# Designing a minibinder against ribonuclease H

The target is ribonuclease H from Clostridioides difficile.

Target sequence: MNLIFNKSIKVKELNEKQEVVFYVDSFFDHMTKNIGYGLLLVINNRVIIKDLGLACMHSVNFSKNILGEIMGVIKATNIAFVNSYKEITIIHNSLGIEKWITNEWSIKDQVVMEYKKIIKNRTQYMKINFKIINTNANAYRKKRYGDGHLKLIYEFRSLAKFASKTIRI

Starting binder sequence: MKDPFELSDKLMPKFPSRKPKGSDEQDEELLSVLDQAITAYFFGKDIPDKIKEKMDAVLEKLE

Predicted starting complex, target first:
């Protein structure tokens, strides 16, 4: 039996000036062969939601590492829909997350095609700003005290890794 | 279900009709149902009837 860690915390009513920011991450574990996803919702510099789980599919059809980010983005838009957020920012690590949506990259994989269809549907209800970050751990650690968001994100980036190592389907 | 995007549109309002609010029991139930439906679709499966029943129940509560 697999454990799936879904924790909800109360989200305060959002006003027009709040930034709604999601952080998504992925991890592939070579021992379990699982791909985990991790997700944070941050509003007004506070972590409102943290979520983790498996994005595991057997890796026959695509790069294993991107699947967790794809699942994280999809789940972020579900959270945004339920909470009626009209504009969100999704911080991610892989160029394809945005470039497949904008048609800058051709689609080679059915899973990526379905990702694009889902996200295109979501943009009917919300504006999504994609922002890629440099997650090189050494460079990030050397800047370590840039602001509170960076430190907190570093501490929670392990969600995908934890899920990939511990959760079984 | 003929078209998973028709199902998604049924669940997602075309215009915001709900005031923003934090997570509560109703919002968590809706999120859970959306996650299950979209996950089933994402893996290339028809949405199971059990999930469709949950979707209908959630939509009824939103009225």
């Amino acid at each position: 039996m697999n454990l799936i860690f879904n924790k909800s915390i109360k989200v305060k009513e959002l006003n027009e000036k709040q930034e709604v920011v999601f952080y998504v991450d992925s991890f592939f574990d070579h021992m379990t062969k699982n791909i985990g996803y991790g997700l944070l919702l941050v509003i007004n510099n506070r972590v409102i939601i943290k979520d983790l789980g498996l994005a595991c599919m057997h890796s026959v059809n695509f790069s294993k590492n991107i699947l967790g980010e794809i699942m994280g983005v999809i789940k972020a838009t579900n959270i945004a829909f339920v909470n009626s957020y009209k504009e969100i920012t999704i911080i991610h690590n892989s160029l394809g997350i945005e470039k497949w949506i904008t048609n800058e990259w051709s689609i080679k994989d059915q899973v990526v095609m379905e990702y694009k269809k889902i996200i295109k549907n979501r943009t009917q209800y919300m504006k999504i700003n994609f922002k890629i970050i440099n997650t090189n751990a050494n460079a990030y650690r050397k800047k370590r005290y840039g602001d509170g968001h960076l430190k907190l994100i570093y501490e929670f980036r392990s969600l995908a890794k934890f899920a990939s190592k511990t959760i079984r389907i | 279900m003929k078209d998973p995007f028709e199902l998604s549109d049924k669940l997602m309002p075309k215009f915001p009709s709900r005031k923003p609010k934090g997570s509560d029991e109703q919002d968590e139930e809706l999120l859970s149902v959306l996650d299950q439906a979209i996950t089933a679709y994402f893996f290339g499966k028809d949405i199971p009837d059990k999930i469709k029943e949950k979707m209908d129940a959630v939509l009824e509560k939103l009225e």

All structures and outcomes here are predictions from a structural model, and none has been verified by measurement.

## 1. Asp27Arg and Tyr41Arg

The predicted affinity of this mutant, set against the parent sequence (the best binder so far), comes out about even. In a binder loop, Arg27 keeps the old aspartate's contact with target Val82 and adds Val11. In helix 2, Tyr41 packs on target Glu114 and Ile118 and hydrogen-bonds to the glutamate, whereas Arg41 finds no steady partner. The pose shifts, and gains and losses may cancel. Neither mutation is kept.

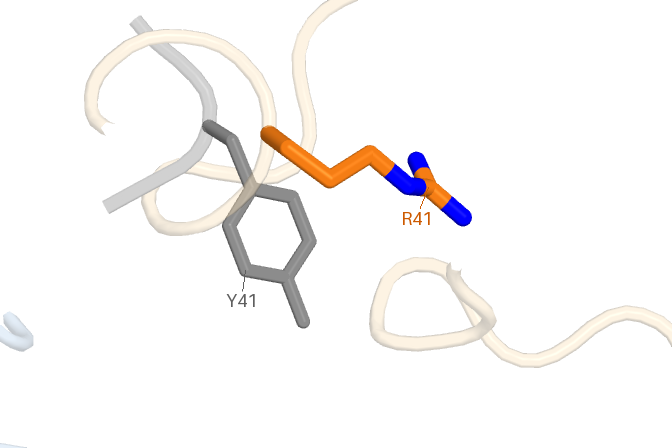
Tyr41Arg with the old binder laid onto the new pose, the old side chain gray and the new one orange; target residues, blue in close-ups, are too distant to be drawn. Throughout, dashed lines are the polar contacts of just the one model drawn; only those that persist from model to model count as bonds in the text.

## 2. Pro13Lys and Phe42Leu

If these mutations are introduced, the predicted verdict for binding is a large improvement. Phe42, in helix 2, lies against a mostly hydrophobic target patch: Ile70, Met71, Ile74, Val111, Glu114, Tyr115 and Ile118. Leucine keeps all of these but Met71, and may fit more comfortably than a rigid ring. Position 13 has no steady target contact either way, but removing a proline could stabilize helix 1, so credit cannot be assigned. This mutant becomes the parent sequence.

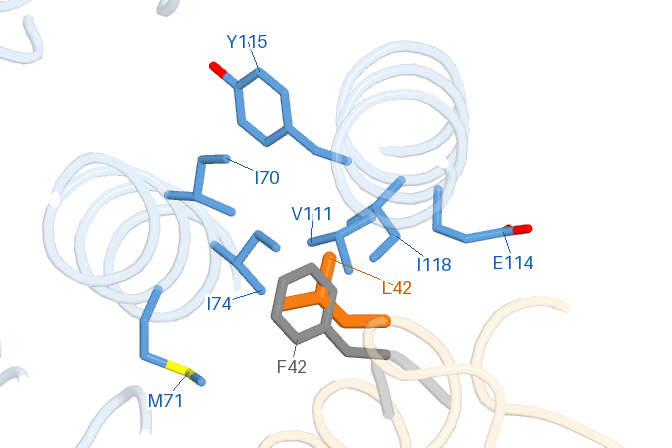
Phe42Leu with target Ile70, Met71, Ile74, Val111, Glu114, Tyr115 and Ile118.

## 3. Pro16His and Thr39Val

This mutant is expected to bind far less tightly than the parent sequence. In helix 1, His16 reaches target Phe81 and Tyr125, where proline has no steady contact. In helix 2, Val39 rests on target Met71, which threonine only grazes. The pose shifts, and binder Ser8 loses target Phe81, Arg122 and Tyr125. With contacts both gained and lost, the size of the drop is hard to explain. The parent sequence stands.

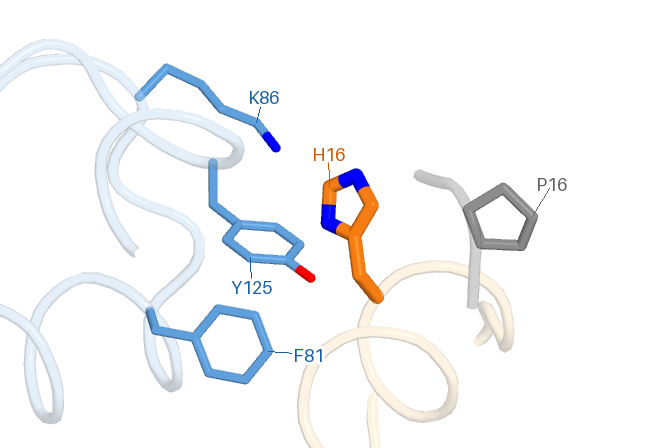
Pro16His with target Phe81, Lys86 and Tyr125, the old binder laid onto the new pose.

## 4. Leu42Lys and Phe43Tyr

Let's talk about Leu42Lys with Phe43Tyr. The pair badly hurts predicted binding, and the model cannot place the binder with confidence. In the parent sequence, Leu42 covers the hydrophobic patch and its helix 2 neighbor Phe43 touches target Met71 and Val111. Burying a lysine's charge there is probably costly, although tyrosine's added hydroxyl may contribute. Both mutations are dropped.

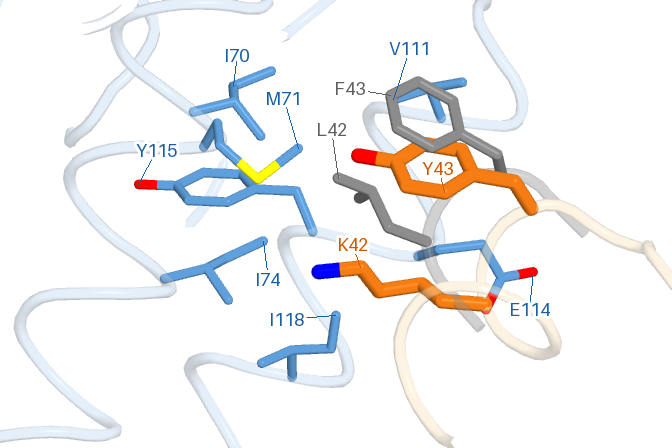
Leu42Lys and Phe43Tyr laid onto the earlier pose, with target residues including Met71, Ile74, Val111 and Ile118.

## 5. Lys19Phe, Tyr41Phe and Leu42Phe

Set against the parent sequence, this mutant comes out far behind in computed affinity. Loop residue 19 goes from brushing target Ser84 to making a backbone hydrogen bond with it and packing on Phe81, Val82 and Tyr125. Phe41 lacks the hydroxyl that bonds to target Glu114. In the shifted pose, Phe42 moves toward target Ala55 and Leu67, and neither ring reaches Ile118. The result fits a preference for leucine at 42 without isolating it, and nothing is kept.

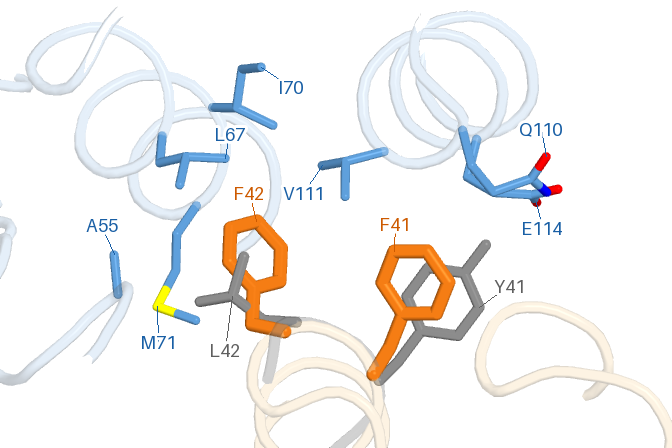
Leu42Phe and Tyr41Phe with target residues including Ala55, Leu67, Val111 and Glu114, the old binder laid onto the new pose.

## 6. Leu11Phe, Asp35Ser and Leu42Arg

With these mutations, the forecast for binding is severe impairment, and no reliable pose emerges. Leu11, in helix 1, normally packs on target Phe81, where a ring needs more room. Asp35, in helix 2, forms a salt bridge with target Lys75 and a hydrogen bond with Asn78; serine is shorter and uncharged. Arg42 again brings charge to the hydrophobic patch, a plausible cause among several. The parent sequence is unchanged.

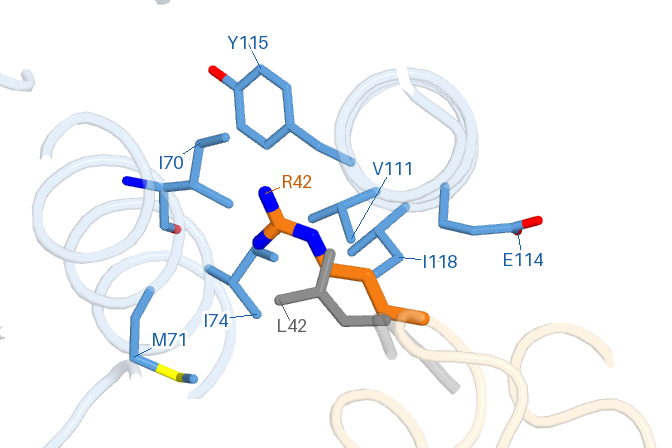
Leu42Arg laid onto the earlier pose, with target residues including Ile70, Ile74, Val111 and Ile118.

## 7. Asp9Ser, Leu30Gln and Ile38Ala

This mutant should, by prediction, bind much more weakly than the parent sequence, and its placement is uncertain. Asp9, in helix 1, ordinarily hydrogen-bonds to target Tyr125. In helix 2, Leu30 packs on target Val82, and Ile38 on Ile74 and Ile118. Polar glutamine and tiny alanine probably cover these nonpolar residues poorly, though no single mutation can be blamed. All are discarded.

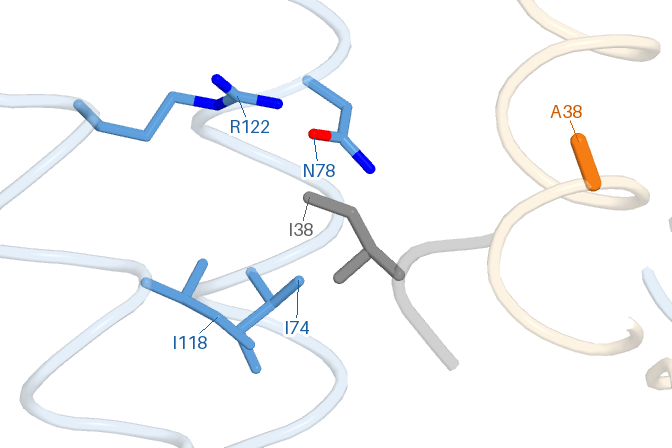
Ile38Ala laid onto the earlier pose, with target Ile74, Asn78, Ile118 and Arg122.

## 8. Arg18Lys and Phe43Met

Consider Arg18Lys with Phe43Met. Predicted binding suffers greatly, leaving no trustworthy pose. Arg18, in helix 1, only skims target Ser84, and lysine preserves its charge. Methionine replaces the ring against target Met71 and Val111 with a flexible but still nonpolar chain. The contacts do not explain so large an effect from such mild mutations. We keep the parent sequence.

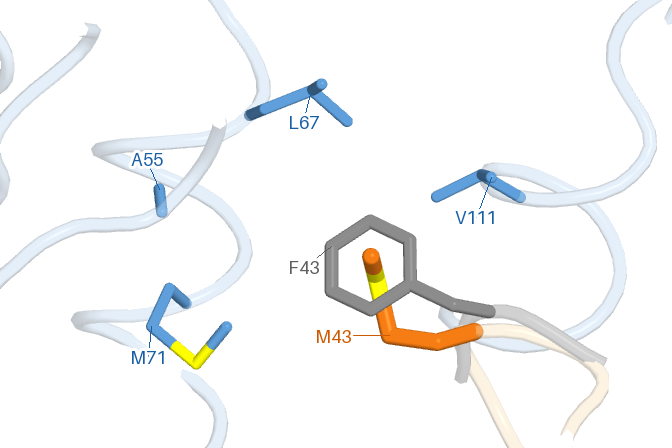
Phe43Met laid onto the earlier pose, with target Ala55, Leu67, Met71 and Val111.

## 9. Asp27Glu and Leu31Val

The modelled affinity of this mutant falls behind that of the parent sequence. Loop residue Glu27 barely reaches target Val82, on which aspartate packs. In helix 2, Val31 retains target Ile79 and Val82 but loses leucine's contact with Asn78. Valine is shorter and less suited to helices, which may loosen this part of the interface. Neither mutation goes forward.

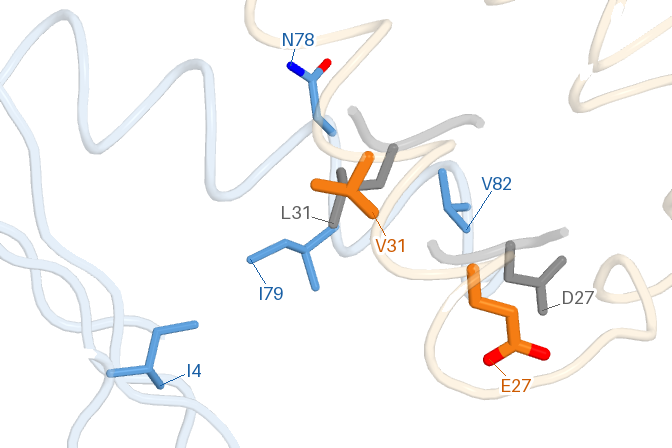
Leu31Val and Asp27Glu with target Ile4, Asn78, Ile79 and Val82.

## 10. Met1Ser and Pro16His

If this pair is introduced, the computed verdict is improved binding. The binder's first residue has no steady target contact in either form. His16 again packs on target Phe81 and Tyr125, aromatic partners that suit its ring. As the pose shifts, binder Asp9 hydrogen-bonds to target Asn121 and Met12 gains Arg122. Mutant 3 shows these same changes, suggesting that Thr39Val is the liability there, although Met1Ser could also be helping here. This is the new parent sequence.

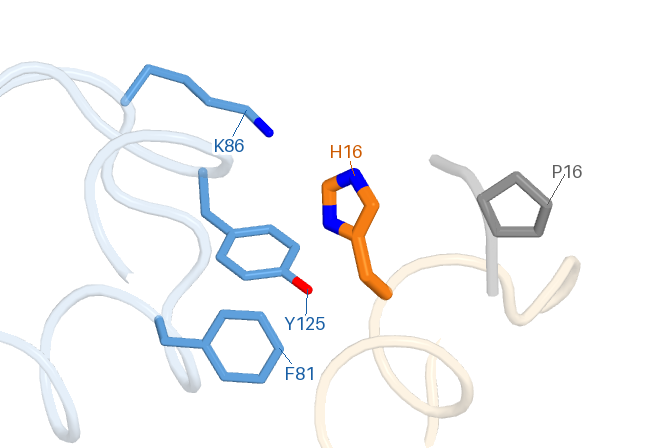
Pro16His with target Phe81, Lys86 and Tyr125, the old binder laid onto the new pose.

## 11. Phe5Tyr and Glu28Val

This mutant is predicted to bind less tightly than the parent sequence. Tyr5, in helix 1, packs on target Lys117, Ile118 and Asn121 just as phenylalanine does, with no hydrogen bond to reward its hydroxyl. Val28 gives up glutamate's faint contact with target Lys7 and may destabilize helix 2. These small changes leave the cause unclear, and both mutations are dropped.

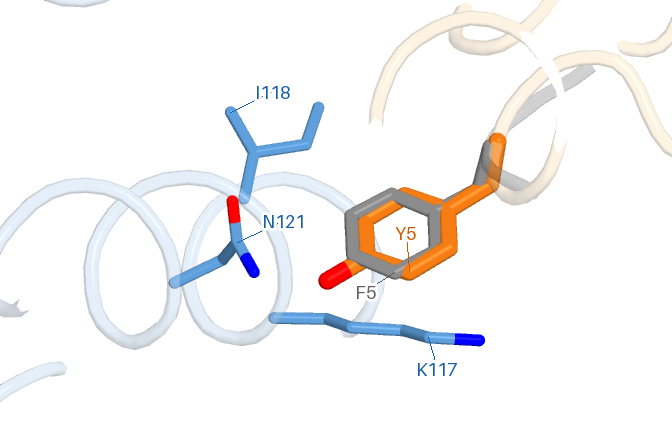
Phe5Tyr with target Lys117, Ile118 and Asn121.

## 12. Ile38Leu and Phe43Tyr

Let's turn to Ile38Leu with Phe43Tyr, both in helix 2. They hurt predicted binding. Leu38 keeps target Ile74 but trades Met71 and Lys75 for Ile118. Tyr43 leaves target Leu67 and Val111, instead packing on Met71 and hydrogen-bonding to the backbone of Ala55. The new bond apparently cannot offset the rearranged packing, so the parent sequence stays.

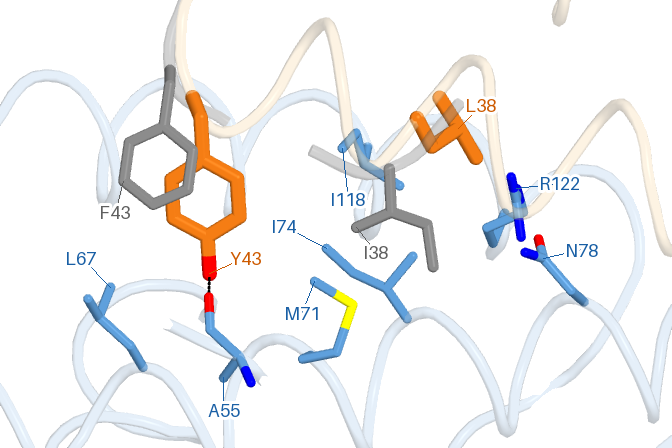
Phe43Tyr and Ile38Leu with target residues including Ala55, Leu67, Met71, Ile74 and Ile118.

## 13. Lys19Tyr, Phe43Asn and Gly44Lys

In predicted affinity, this mutant comes out ahead of the parent sequence. In the loop after helix 2, Lys44 packs on target Gln110 and forms a salt bridge with Glu114, where glycine has no steady contact. The smaller Asn43 touches target Cys56 rather than Leu67 and Val111, while Tyr19 merely grazes Ser84. The pose shifts, and the backbone of binder Pro20 hydrogen-bonds to target Lys86. The salt bridge is an attractive explanation, but it is not tested alone. All three mutations enter the parent sequence.

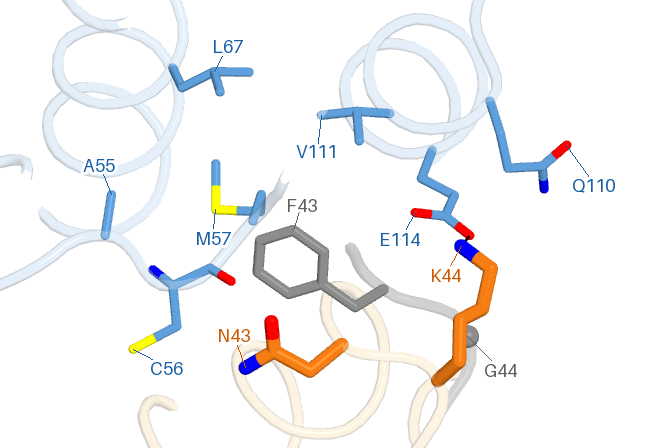
Phe43Asn and Gly44Lys with target residues including Cys56, Gln110 and Glu114.

## 14. Leu31Thr, Leu42Lys and Asn43Leu

With these helix 2 mutations, the expected verdict is greatly impaired binding, without a dependable pose. Threonine puts a short polar group where Leu31 meets target Asn78, Ile79 and Val82. Lysine replaces Leu42, now lying against target Met57, Met71 and Ile118, and leucine replaces Asn43 beside Cys56. Charge at 42 is again suspect, though never the sole change. None is retained.

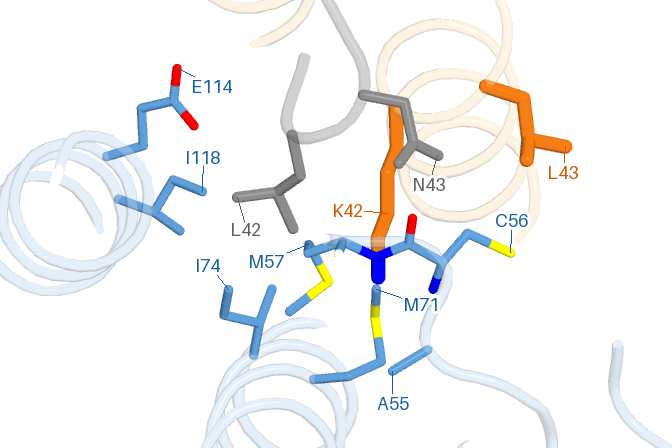
Leu42Lys and Asn43Leu laid onto the earlier pose, with target residues including Cys56, Met57, Met71 and Ile118.

## 15. Asp9Glu and Asp24Asn

This mutant should bind about as well as the parent sequence, according to the model. The longer Glu9, in helix 1, loses the hydrogen bond to target Asn121. In the central loop, neutral Asn24 loses the salt bridge with target Lys12 and a backbone hydrogen bond with Lys10. These polar contacts seem to add little, perhaps because water competes for them. The parent sequence remains.

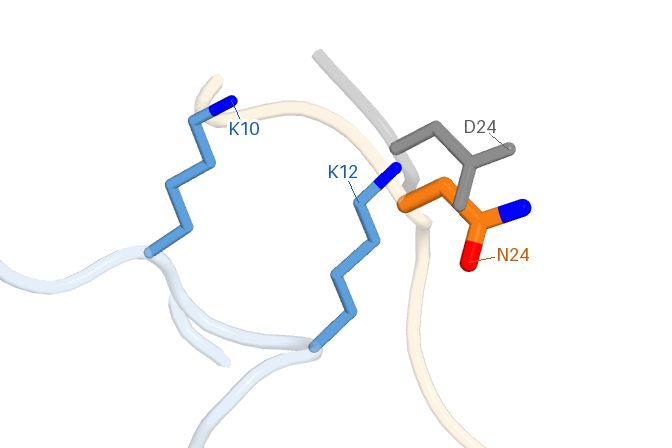
Asp24Asn with target Lys10 and Lys12.

## 16. Asp35Asn and Asp46Pro

Now take Asp35Asn with Asp46Pro. Predicted binding hardly changes. Asn35 gives up the salt bridge with target Lys75 but still packs on it and hydrogen-bonds to Asn78, suggesting that the charge is dispensable. Loop position 46 has no steady target contact before or after. Neither mutation is adopted.

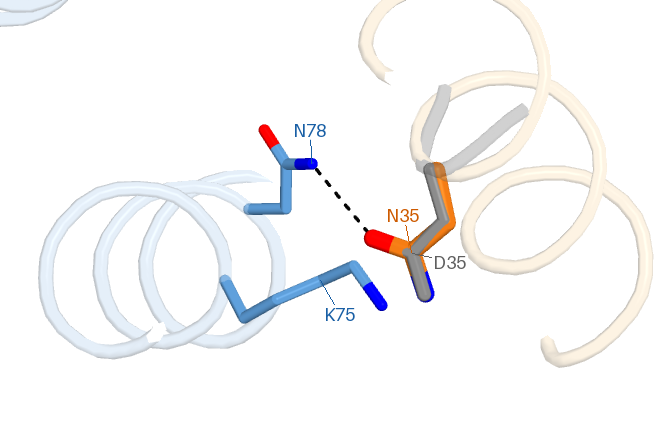
Asp35Asn with target Lys75 and Asn78.

## 17. Met12Trp and Asp24Ala

Against the parent sequence, this mutant's computed affinity comes out far behind, and its pose is unresolved. Met12, in helix 1, fits among target Phe81, Arg122 and Tyr125, where rigid tryptophan may be too bulky. Alanine removes Asp24's salt bridge with target Lys12. Mutant 15 tolerates losing that bridge, so tryptophan is the likelier cause, though alanine might disturb the loop. Both are discarded.

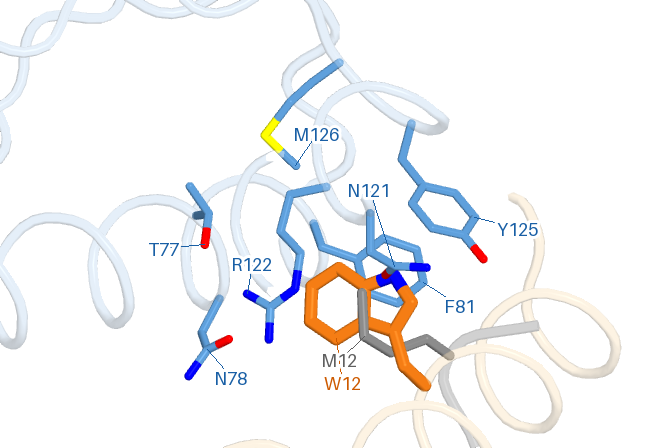
Met12Trp with target residues including Phe81, Arg122 and Tyr125.

## 18. Phe5Ala and Lys44Arg

If these mutations are made, the predicted verdict is a large impairment, with no convincing placement of the binder. Alanine removes the helix 1 ring that rests on target Lys117, Ile118 and Asn121. Arginine preserves the charge that pairs with target Glu114, though its shape differs from lysine's. Losing the ring seems the likelier cause, and the parent sequence stands.

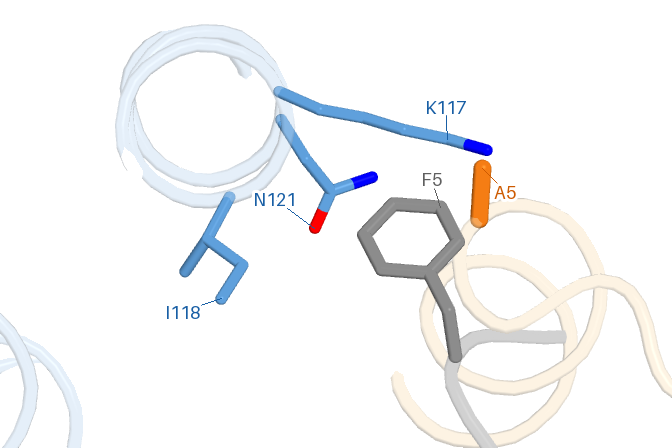
Phe5Ala laid onto the earlier pose, with target Lys117, Ile118 and Asn121.

## What this target wants from a binder

The best design is mutant 13, with a confidently modelled interface and far better predicted binding than the start. It carries Met1Ser, Pro13Lys, Pro16His, Lys19Tyr, Phe42Leu, Phe43Asn and Gly44Lys.

Final sequence: SKDPFELSDKLMKKFHSRYPKGSDEQDEELLSVLDQAITAYLNKKDIPDKIKEKMDAVLEKLE

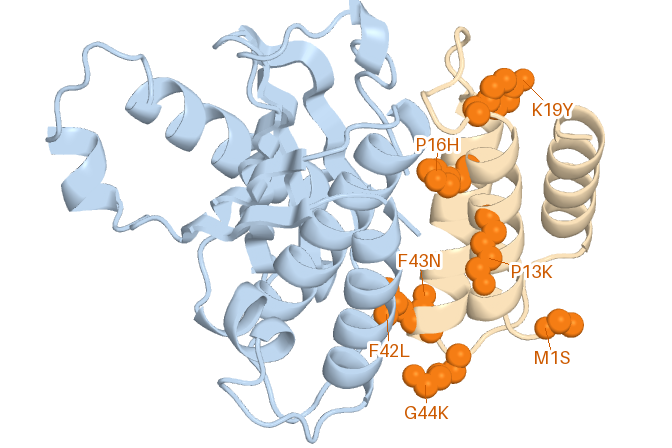
The final complex, with the target pale blue, the binder pale orange and the side chains that differ from the start as orange spheres.

The predictions favor well-fitted nonpolar side chains along both binder helices, although mutations tested together leave individual roles uncertain. Helix 2 supplies Leu30 and Leu31 against target Val82, Leu34 against Phe81, Ile38 against Ile74 and Ile118, and Leu42 against Met57, Met71 and Ile118. Helix 1 supplies the Phe5 ring against target Ile118, flexible Met12 against Phe81 and Tyr125, and His16 against Tyr125.

Around this core, the favored design has small, polar Asn43 and a positive Lys44 facing target Glu114. Binder position 35 accepts either aspartate or asparagine as a partner for target Asn78, and the charge at 24 appears optional.

The predictions argue against charge at binder position 42, much smaller side chains at 5 or 38, shorter or polar ones at 30 or 31, tryptophan at 12, and probably valine at 39.